The surface covered by the binder was a patch on a universal stress protein from Lactobacillales, formed by one β-strand and two neighbouring helices. The binder was a 122-residue nanobody, numbered here sequentially along its chain rather than by an antibody scheme.

Target sequence: MQHYQKILIAVDGSDQAEKAFKKAANVALRNKATLYIAHIIDMRAFQSVTSFDDEMADRATAVAKNTLTDYENYAKKLGVEDIQTVIEYGAPKTLIAKQLPTQYGIDLVMMGATGLNAVERLLIGSVSEYVIRHAPCDVLVVRTDLDNTTPSA

Starting nanobody: QVQLVESGGGLVQAGGSLRLSCAASGLKISNYAVGWFRQAPGKEREFVAAILISDSTNYADSVKGRFTISRDNSKNTQYLQMNSLKPEDTAVYYCAAGRRVGGNIGENYDYWGQGTQVTVSS

Co-folded model of the target and the binder:
């Protein structure tokens, strides 16, 4: 029987990540699991190697904190009792697949099938593929092209 | 220009307590992951505790329940409260700060202190 205790969901503020996150929050609620909500700041996106970019890094950190606050508040309202937010600088593939699962003892990694709207099939082939191949735990890929949250009553 | 300065080390009996401090200058610790590491003679440096940028805390299994990491952003200082000390806790303790501290807790800290000795006698 599969009961997950520690679930990791990585978020980037996109609409697709938000859809995947909402499913992850419901899975955490049903399993009474700890939900780890991670935002990864990829310093390669700044294309700088100088440490004097501390102001840019400070701004990126502030944005990450604001993004995670919204997700955390949603999960709290849904009734998830144990929520951990994580902000890390580094390479998303290795952090999501290896470092964070090992560090926190993650037994389920959840991620969306599509990321940002511009590269829907490439995202299923890049970060998701790496995570599926290398994660030390179960991986659940959320189909964000399906939306059955339409009110049925 | 960045400096991390540890204080509060010393000699203590087993079962006792110490509180280590790490004062930072040249950076705002609220925007960094901050942590403590230790190195006993003849051993590799090992992770003890960290506060991640998100304010989540992590502890090595060997210190869970006995050590507490905290920080005071207004004083730009992090702390390690060490309770129920054991002789195997004897080591030089280093504070560290970094932005690229991921799931691999023992790597990629950018700044390190010089260390403070903690000796636990039986």
């Amino acid at each position: 029987m599969q009961h997950y205790q520690k679930i990791l969901i990585a978020v980037d503020g996109s609409d697709q990540a938000e859809k995947a996150f909402k499913k992850a929050a419901n899975v955490a609620l049903r399993n009474k699991a700890t939900l780890y909500i991670a935002h990864i700041i990829d310093m390669r996106a700044f294309q700088s190697v100088t440490s004097f970019d501390d102001e840019m890094a400070d701004r990126a950190t502030a944005v990450a904190k604001n993004t995670l606050t919204d997700y955390e508040n949603y999960a709290k309202k849904l009734g998830v009792e144990d929520i951990q937010t994580v902000i890390e600088y580094g390479a998303p593939k290795t952090l999501i697949a290896k470092q964070l699962p090992t560090q926190y003892g993650i037994d389920l990694v959840m991620m969306g099938a599509t990321g940002l709207n511009a590269v829907e099939r490439l995202l299923i082939g890049s970060v998701s593929e790496y995570v599926i191949r290398h994660a030390p735990c179960d991986v659940l890929v959320v189909r964000t092209d399906l939306d059955n949250t339409t009110p049925s009553a | 220009q960045v400096q991390l300065v540890e204080s509060g080390g010393g000699l203590v009996q087993a079962g006792g307590s110490l509180r280590l401090s790490c004062a930072a200058s040249g950076l705002k610790i609220s925007n960094y992951a901050v942590g403590w590491f230790r190195q006993a003679p003849g051993k590799e440096r090992e992770f003890v505790a960290a506060i991640l940028i998100s304010d989540s805390t992590n502890y090595a299994d060997s210190v869970k329940g006995r050590f507490t990491i905290s920080r005071d952003n207004s004083k730009n200082t992090q702390y390690l409260q060490m309770n129920s000390l054991k002789p195997e806790d004897t080591a030089v303790y280093y504070c560290a700060a970094g932005r690229r501290v991921g799931g691999n807790i023992g790597e990629n800290y950018d700044y390190w202190g010089q260390g403070t000795q903690v000796t636990v006698s039986s």

On the target, the strand ran from Q84 to Y89, with one helix contributing residues from D54 to K65 and the other from L95 to Y104. No nanobody described here was made or assayed, so all structures and binding effects are predictions. Each variant was built on, and compared with, the best design so far, termed the baseline. The starting nanobody could not be placed on the target with confidence.

The first variant combined I53F in CDR2 with G102K in CDR3, where neither original residue had a known partner. The result was a predicted loss. The added aromatic ring and positive charge left the binding mode unresolved, so contacts offered no explanation.

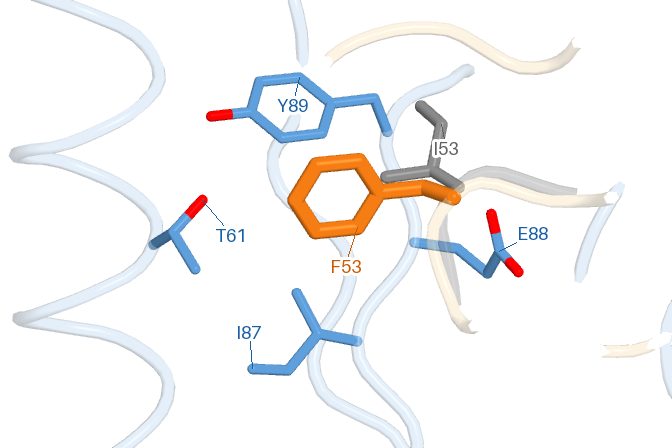
I53F near target T61 and I87–Y89, with the old binder laid onto the new pose, the old side chain gray, the new one orange and target residues blue. Here and below, any dashes link polar atoms that lie close in one sampled model; the text follows the consensus of the predictions, so the two can differ.

L52M in CDR2 was next paired with N104T and I105Y in CDR3, again at positions without assigned contacts. A loss was predicted, and the nanobody still had no dependable placement.

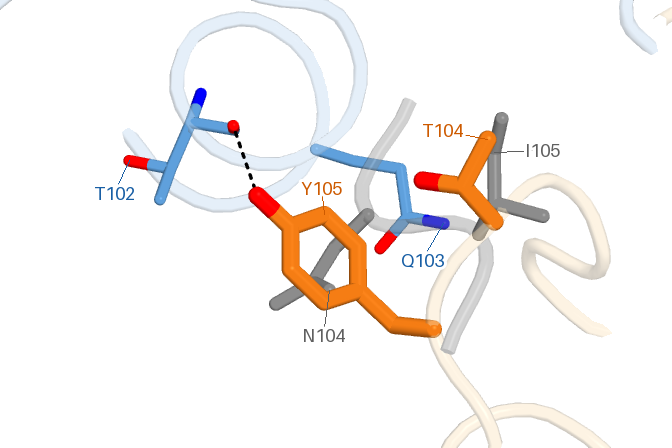
I105Y and N104T near target T102 and Q103, with the old binder laid onto the new pose.

L52Y, R99Q and G103N added a ring to CDR2 and removed a charge and a glycine from CDR3. This too gave a predicted loss, with an orientation too uncertain to interpret.

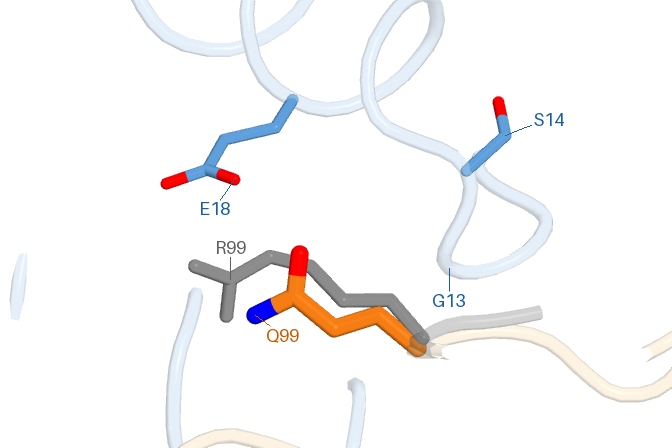
R99Q near target G13, S14 and E18, with the old binder laid onto the new pose.

Another variant joined I53T to R99L and R100H, replacing both CDR3 arginines. Predicted binding fell. Less positive charge might suit an acidic surface poorly, but no reliable structure supported that reading.

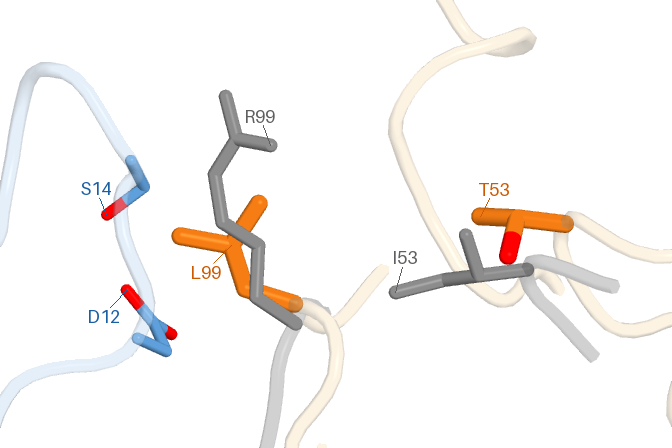
R99L and I53T near target D12 and S14, with the old binder laid onto the new pose.

I53M, G103W and N104Q introduced longer or bulkier side chains into CDR2 and CDR3. The combination brought a predicted loss and no trustworthy pose, and the starting sequence remained the baseline.

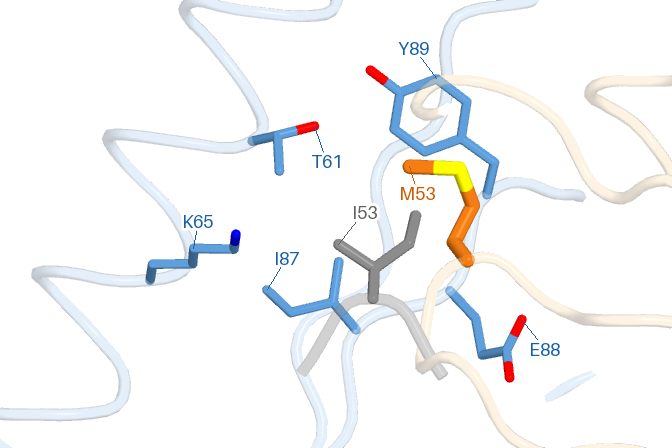
I53M beside target T61, K65 and I87–Y89.

S30G in CDR1 and S54A in CDR2 removed two serine hydroxyls whose surroundings were unknown. They produced a large predicted gain and became part of the baseline. The nanobody now had a defined pose, with the G30 backbone hydrogen-bonded to target K65 and A54 lying against target T85, V86 and I87. A small nonpolar side chain plausibly fitted the strand better than a hydroxyl needing a partner, although the effects of the two mutations could not be separated.

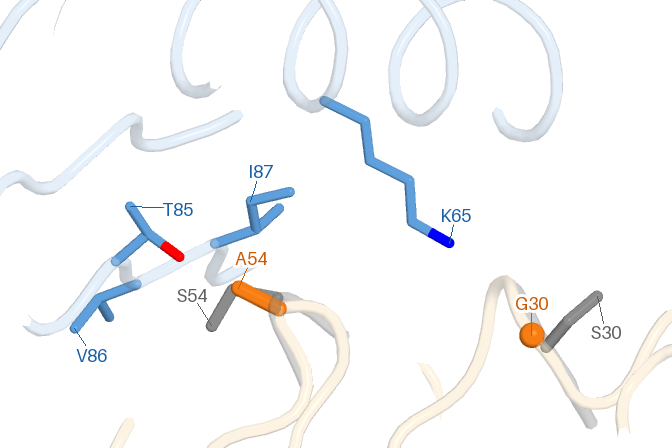
S54A and S30G with target K65 and T85–I87.

I53T and G102L altered an isoleucine that rested on target I87 and Y89 and a glycine that grazed target E88, L95 and Q99. The predicted loss was large, and the defined pose disappeared. Threonine may have covered the hydrophobic strand residues less well, or leucine may have crowded the loop.

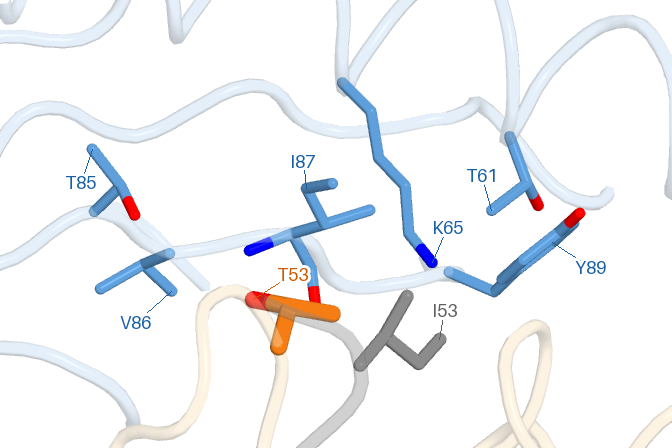
I53T laid onto the earlier pose, near target K65, T85–I87 and Y89.

A54Y was then combined with R99K and R100G. Besides the strand contact of A54, this put two arginines at stake. R99 formed a salt bridge with target D58, hydrogen-bonded to target Y89 and lay against that ring and target A57, while R100 leaned on target M43 and Y89. A large predicted loss followed, with no reliable placement. Tyrosine may have been too big for the alanine site, lysine lacked arginine's flat, multiply hydrogen-bonding tip, and glycine offered no side chain to pack.

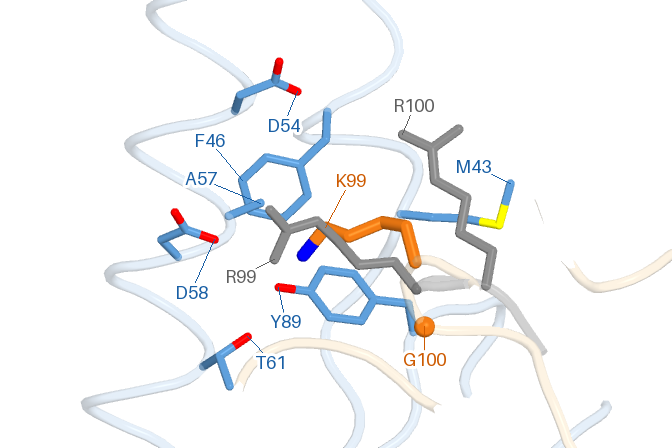
R99K and R100G laid onto the earlier pose, near target M43, D54, D58 and Y89.

A54P, S56G and G102S changed the same alanine, a serine that brushed target Q84 and Y104, and the lightly engaged CDR3 glycine. The outcome was a predicted loss. P54 kept the strand contacts and reached target K65, G56 had no steady partner, and S102 remained marginal. Binder N31 even gained a hydrogen bond to target K65, and binder I53 a backbone bond to target I87. The contacts therefore did not readily explain the decline.

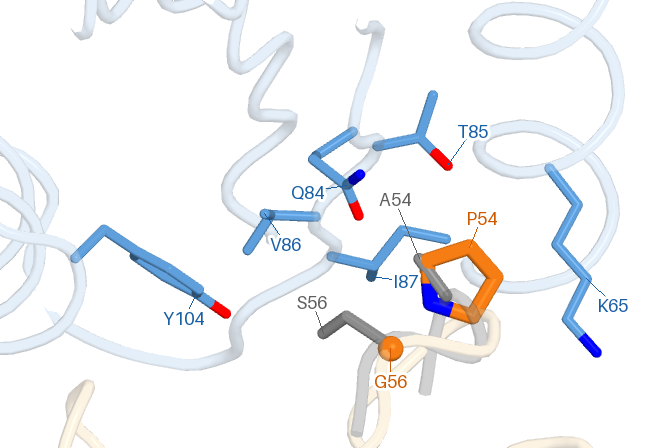
A54P and S56G with target K65, Q84–I87 and Y104.

I53A, R99K and G102P shortened the isoleucine on the strand, replaced the salt-bridging arginine and constrained the glycine near target E88. The prediction was a large loss, and the nanobody could no longer be positioned reliably. Reduced hydrophobic cover, weaker polar contacts or a distorted CDR3 could each have been responsible.

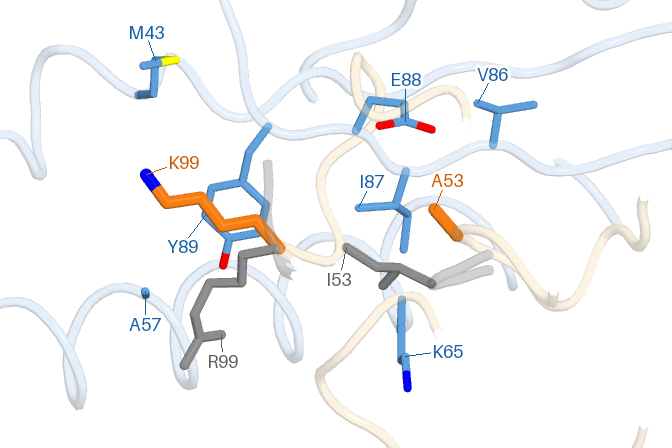
R99K and I53A laid onto the earlier pose, near target A57, K65, I87 and Y89.

S56N and V101P modified two peripheral residues, the serine near target Q84 and Y104 and a valine that just reached target E88. Together they gave a predicted loss. N56 hydrogen-bonded to target Y104 and P101 settled against target L95, both apparently favourable contacts that left the result unexplained.

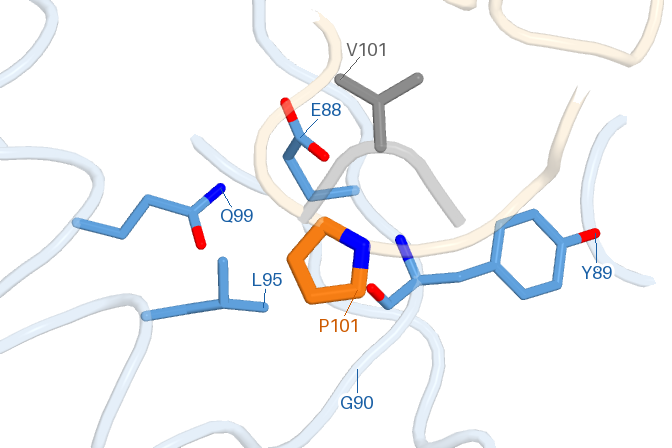
V101P with target E88–G90, L95 and Q99.

S56N appeared again with N31F and N58F. In the baseline, N31 of CDR1 touched target T61, S56 made only glancing contacts, and N58 of CDR2 had no lasting partner. A large gain was predicted, and all three mutations were carried forward. F31 spread across D58, T61 and K65 on one target helix, while F58 covered Q103 and Y104 on the other. Between them, N56 hydrogen-bonded to target Q84 and the T85 backbone and lay against target Y104. Binder I53 gained a backbone hydrogen bond to target K65, and binder R99 lost its hydrogen bond to target Y89 but added a salt bridge to target D54. The rings probably helped by burying helical surface on both sides of the strand, though no mutation was tested alone.

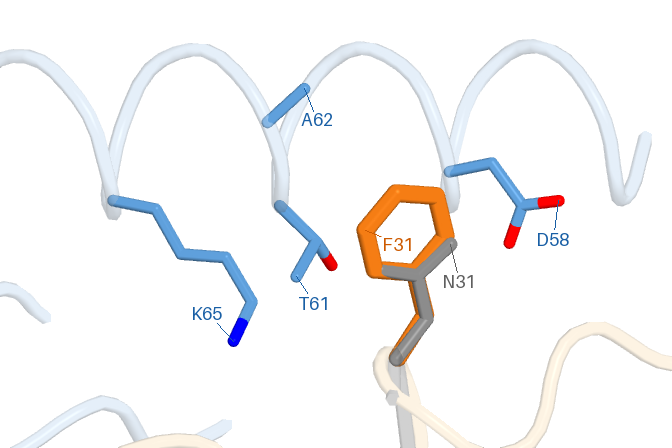
N31F with target D58, T61, A62 and K65.

F58N and G102Y removed the ring from target Q103 and Y104 and replaced a glycine whose backbone now hydrogen-bonded to target E88. This exchange led to a predicted loss. N58 scarcely reached target Q103, while Y102 rested on target Q99. Binder N56 lost both hydrogen bonds to the strand, and binder F31 traded target K65 for A62. The new ring apparently did not make up for the weakened CDR2 contacts, and may itself have shifted the nanobody.

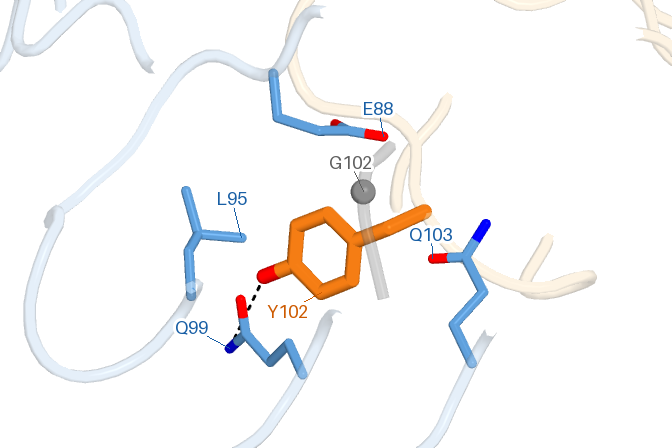
G102Y with target E88, L95, Q99 and Q103.

I53G and N56K acted on two CDR2 residues facing the strand. I53 contacted target K65, I87 and Y89, and N56 engaged target Q84, T85 and Y104. The variant suffered a large predicted loss and had no credible binding mode. Glycine removed the hydrophobic side chain altogether, and lysine was unlikely to reproduce the hydrogen bonds of a short amide.

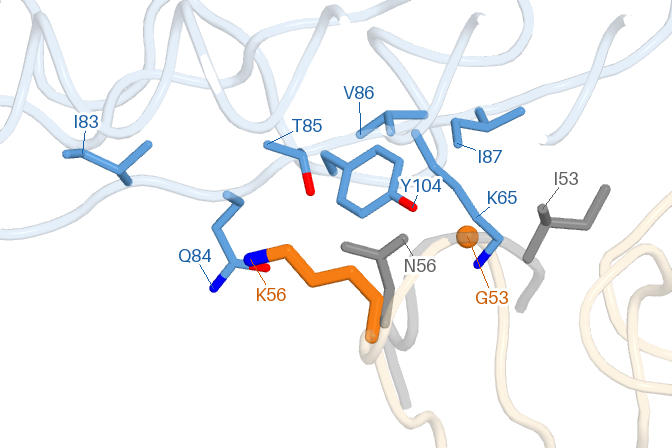
N56K and I53G laid onto the earlier pose, near target K65, Q84–I87 and Y104.

V101P, G103Y and G106P all fell in CDR3. V101 skimmed target E88, the G103 backbone hydrogen-bonded to target Q103, and G106 made no persistent contact. The three yielded a predicted gain and entered the baseline. P101 lay against target L95 and Y103 against target Q103, while P106 stayed clear of the target. Binder G102 lost its hydrogen bond to target E88, but binder R71 was no longer close to the like charge of target K65. Added packing and a stiffer loop may both have contributed. Since V101P had earlier been part of a predicted loss, its own value remained uncertain.

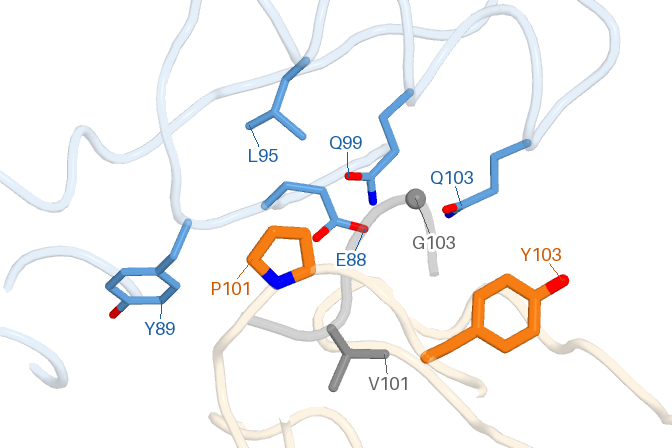
V101P and G103Y with target E88, Y89, L95, Q99 and Q103.

G30S, L52S and N104D replaced the glycine bonded to target K65, a leucine at the fringe of target E88, Q103 and Y104, and an asparagine without a steady partner. They were discarded after a predicted loss. S30 preserved the backbone hydrogen bond, whereas neither S52 nor D104 engaged the target consistently. The small change in contacts suggested an indirect cause, such as weaker support for the loops or an unfavourable negative charge.

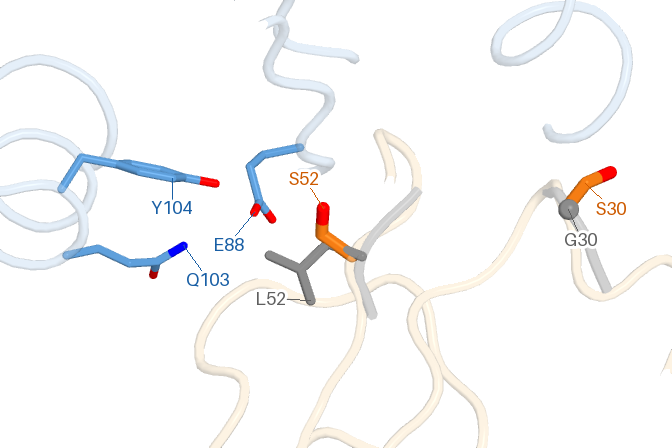
G30S and L52S, with target E88, Q103 and Y104 drawn.

F58I and R99W exchanged the ring on target Q103 and Y104 and the arginine that bridged target D54 and D58 and lay against target A57 and Y89. The predicted loss was large, and confidence in the pose collapsed. Tryptophan could form neither salt bridge, and isoleucine probably covered the helix less well than a flat ring.

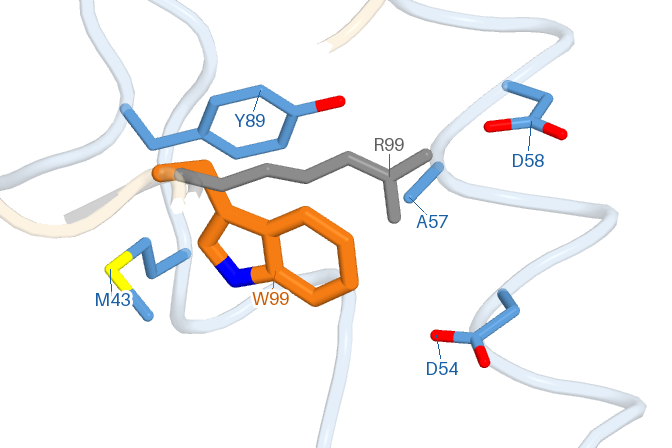
R99W laid onto the earlier pose, near target M43, D54, A57, D58 and Y89.

The best design overall was thus the baseline established by V101P, G103Y and G106P, which also carried S30G, N31F, S54A, S56N and N58F. It had a confidently modelled interface and showed a large predicted gain over the start.

Final nanobody: QVQLVESGGGLVQAGGSLRLSCAASGLKIGFYAVGWFRQAPGKEREFVAAILIADNTFYADSVKGRFTISRDNSKNTQYLQMNSLKPEDTAVYYCAAGRRPGYNIPENYDYWGQGTQVTVSS

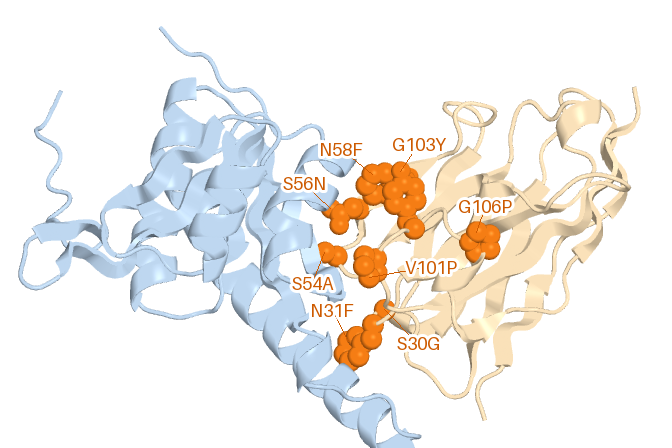
The final complex, with the target pale blue, the binder pale orange and the side chains that differ from the start as orange spheres.

The predictions favoured a binder that covered the strand and both helices. On the strand, they favoured a hydrophobic isoleucine at binder position 53 against target I87 and Y89, a small alanine at 54 against target T85–I87, and an amide at 56 bonding to target Y104 and the T85 backbone. On the first helix, target K65 bonded to the binder backbone at 30 and 53, an aromatic ring at 31 covered target D58, T61, A62 and K65, and arginine at 99 paired with target D54 and D58. On the second, the preferred residues were aromatic at binder positions 58 and 103, both against target Q103 and the former also against Y104, with proline at 101 on target L95.

Because mutations always came in groups, the features to avoid were likewise inferences. Once a pose existed, every variant that shrank binder I53 or replaced binder R99, even with lysine, lost it. Tyrosine at binder position 54, lysine at 56, removal of the ring at 58 and every replacement tried for G102 also appeared only in variants with a predicted loss.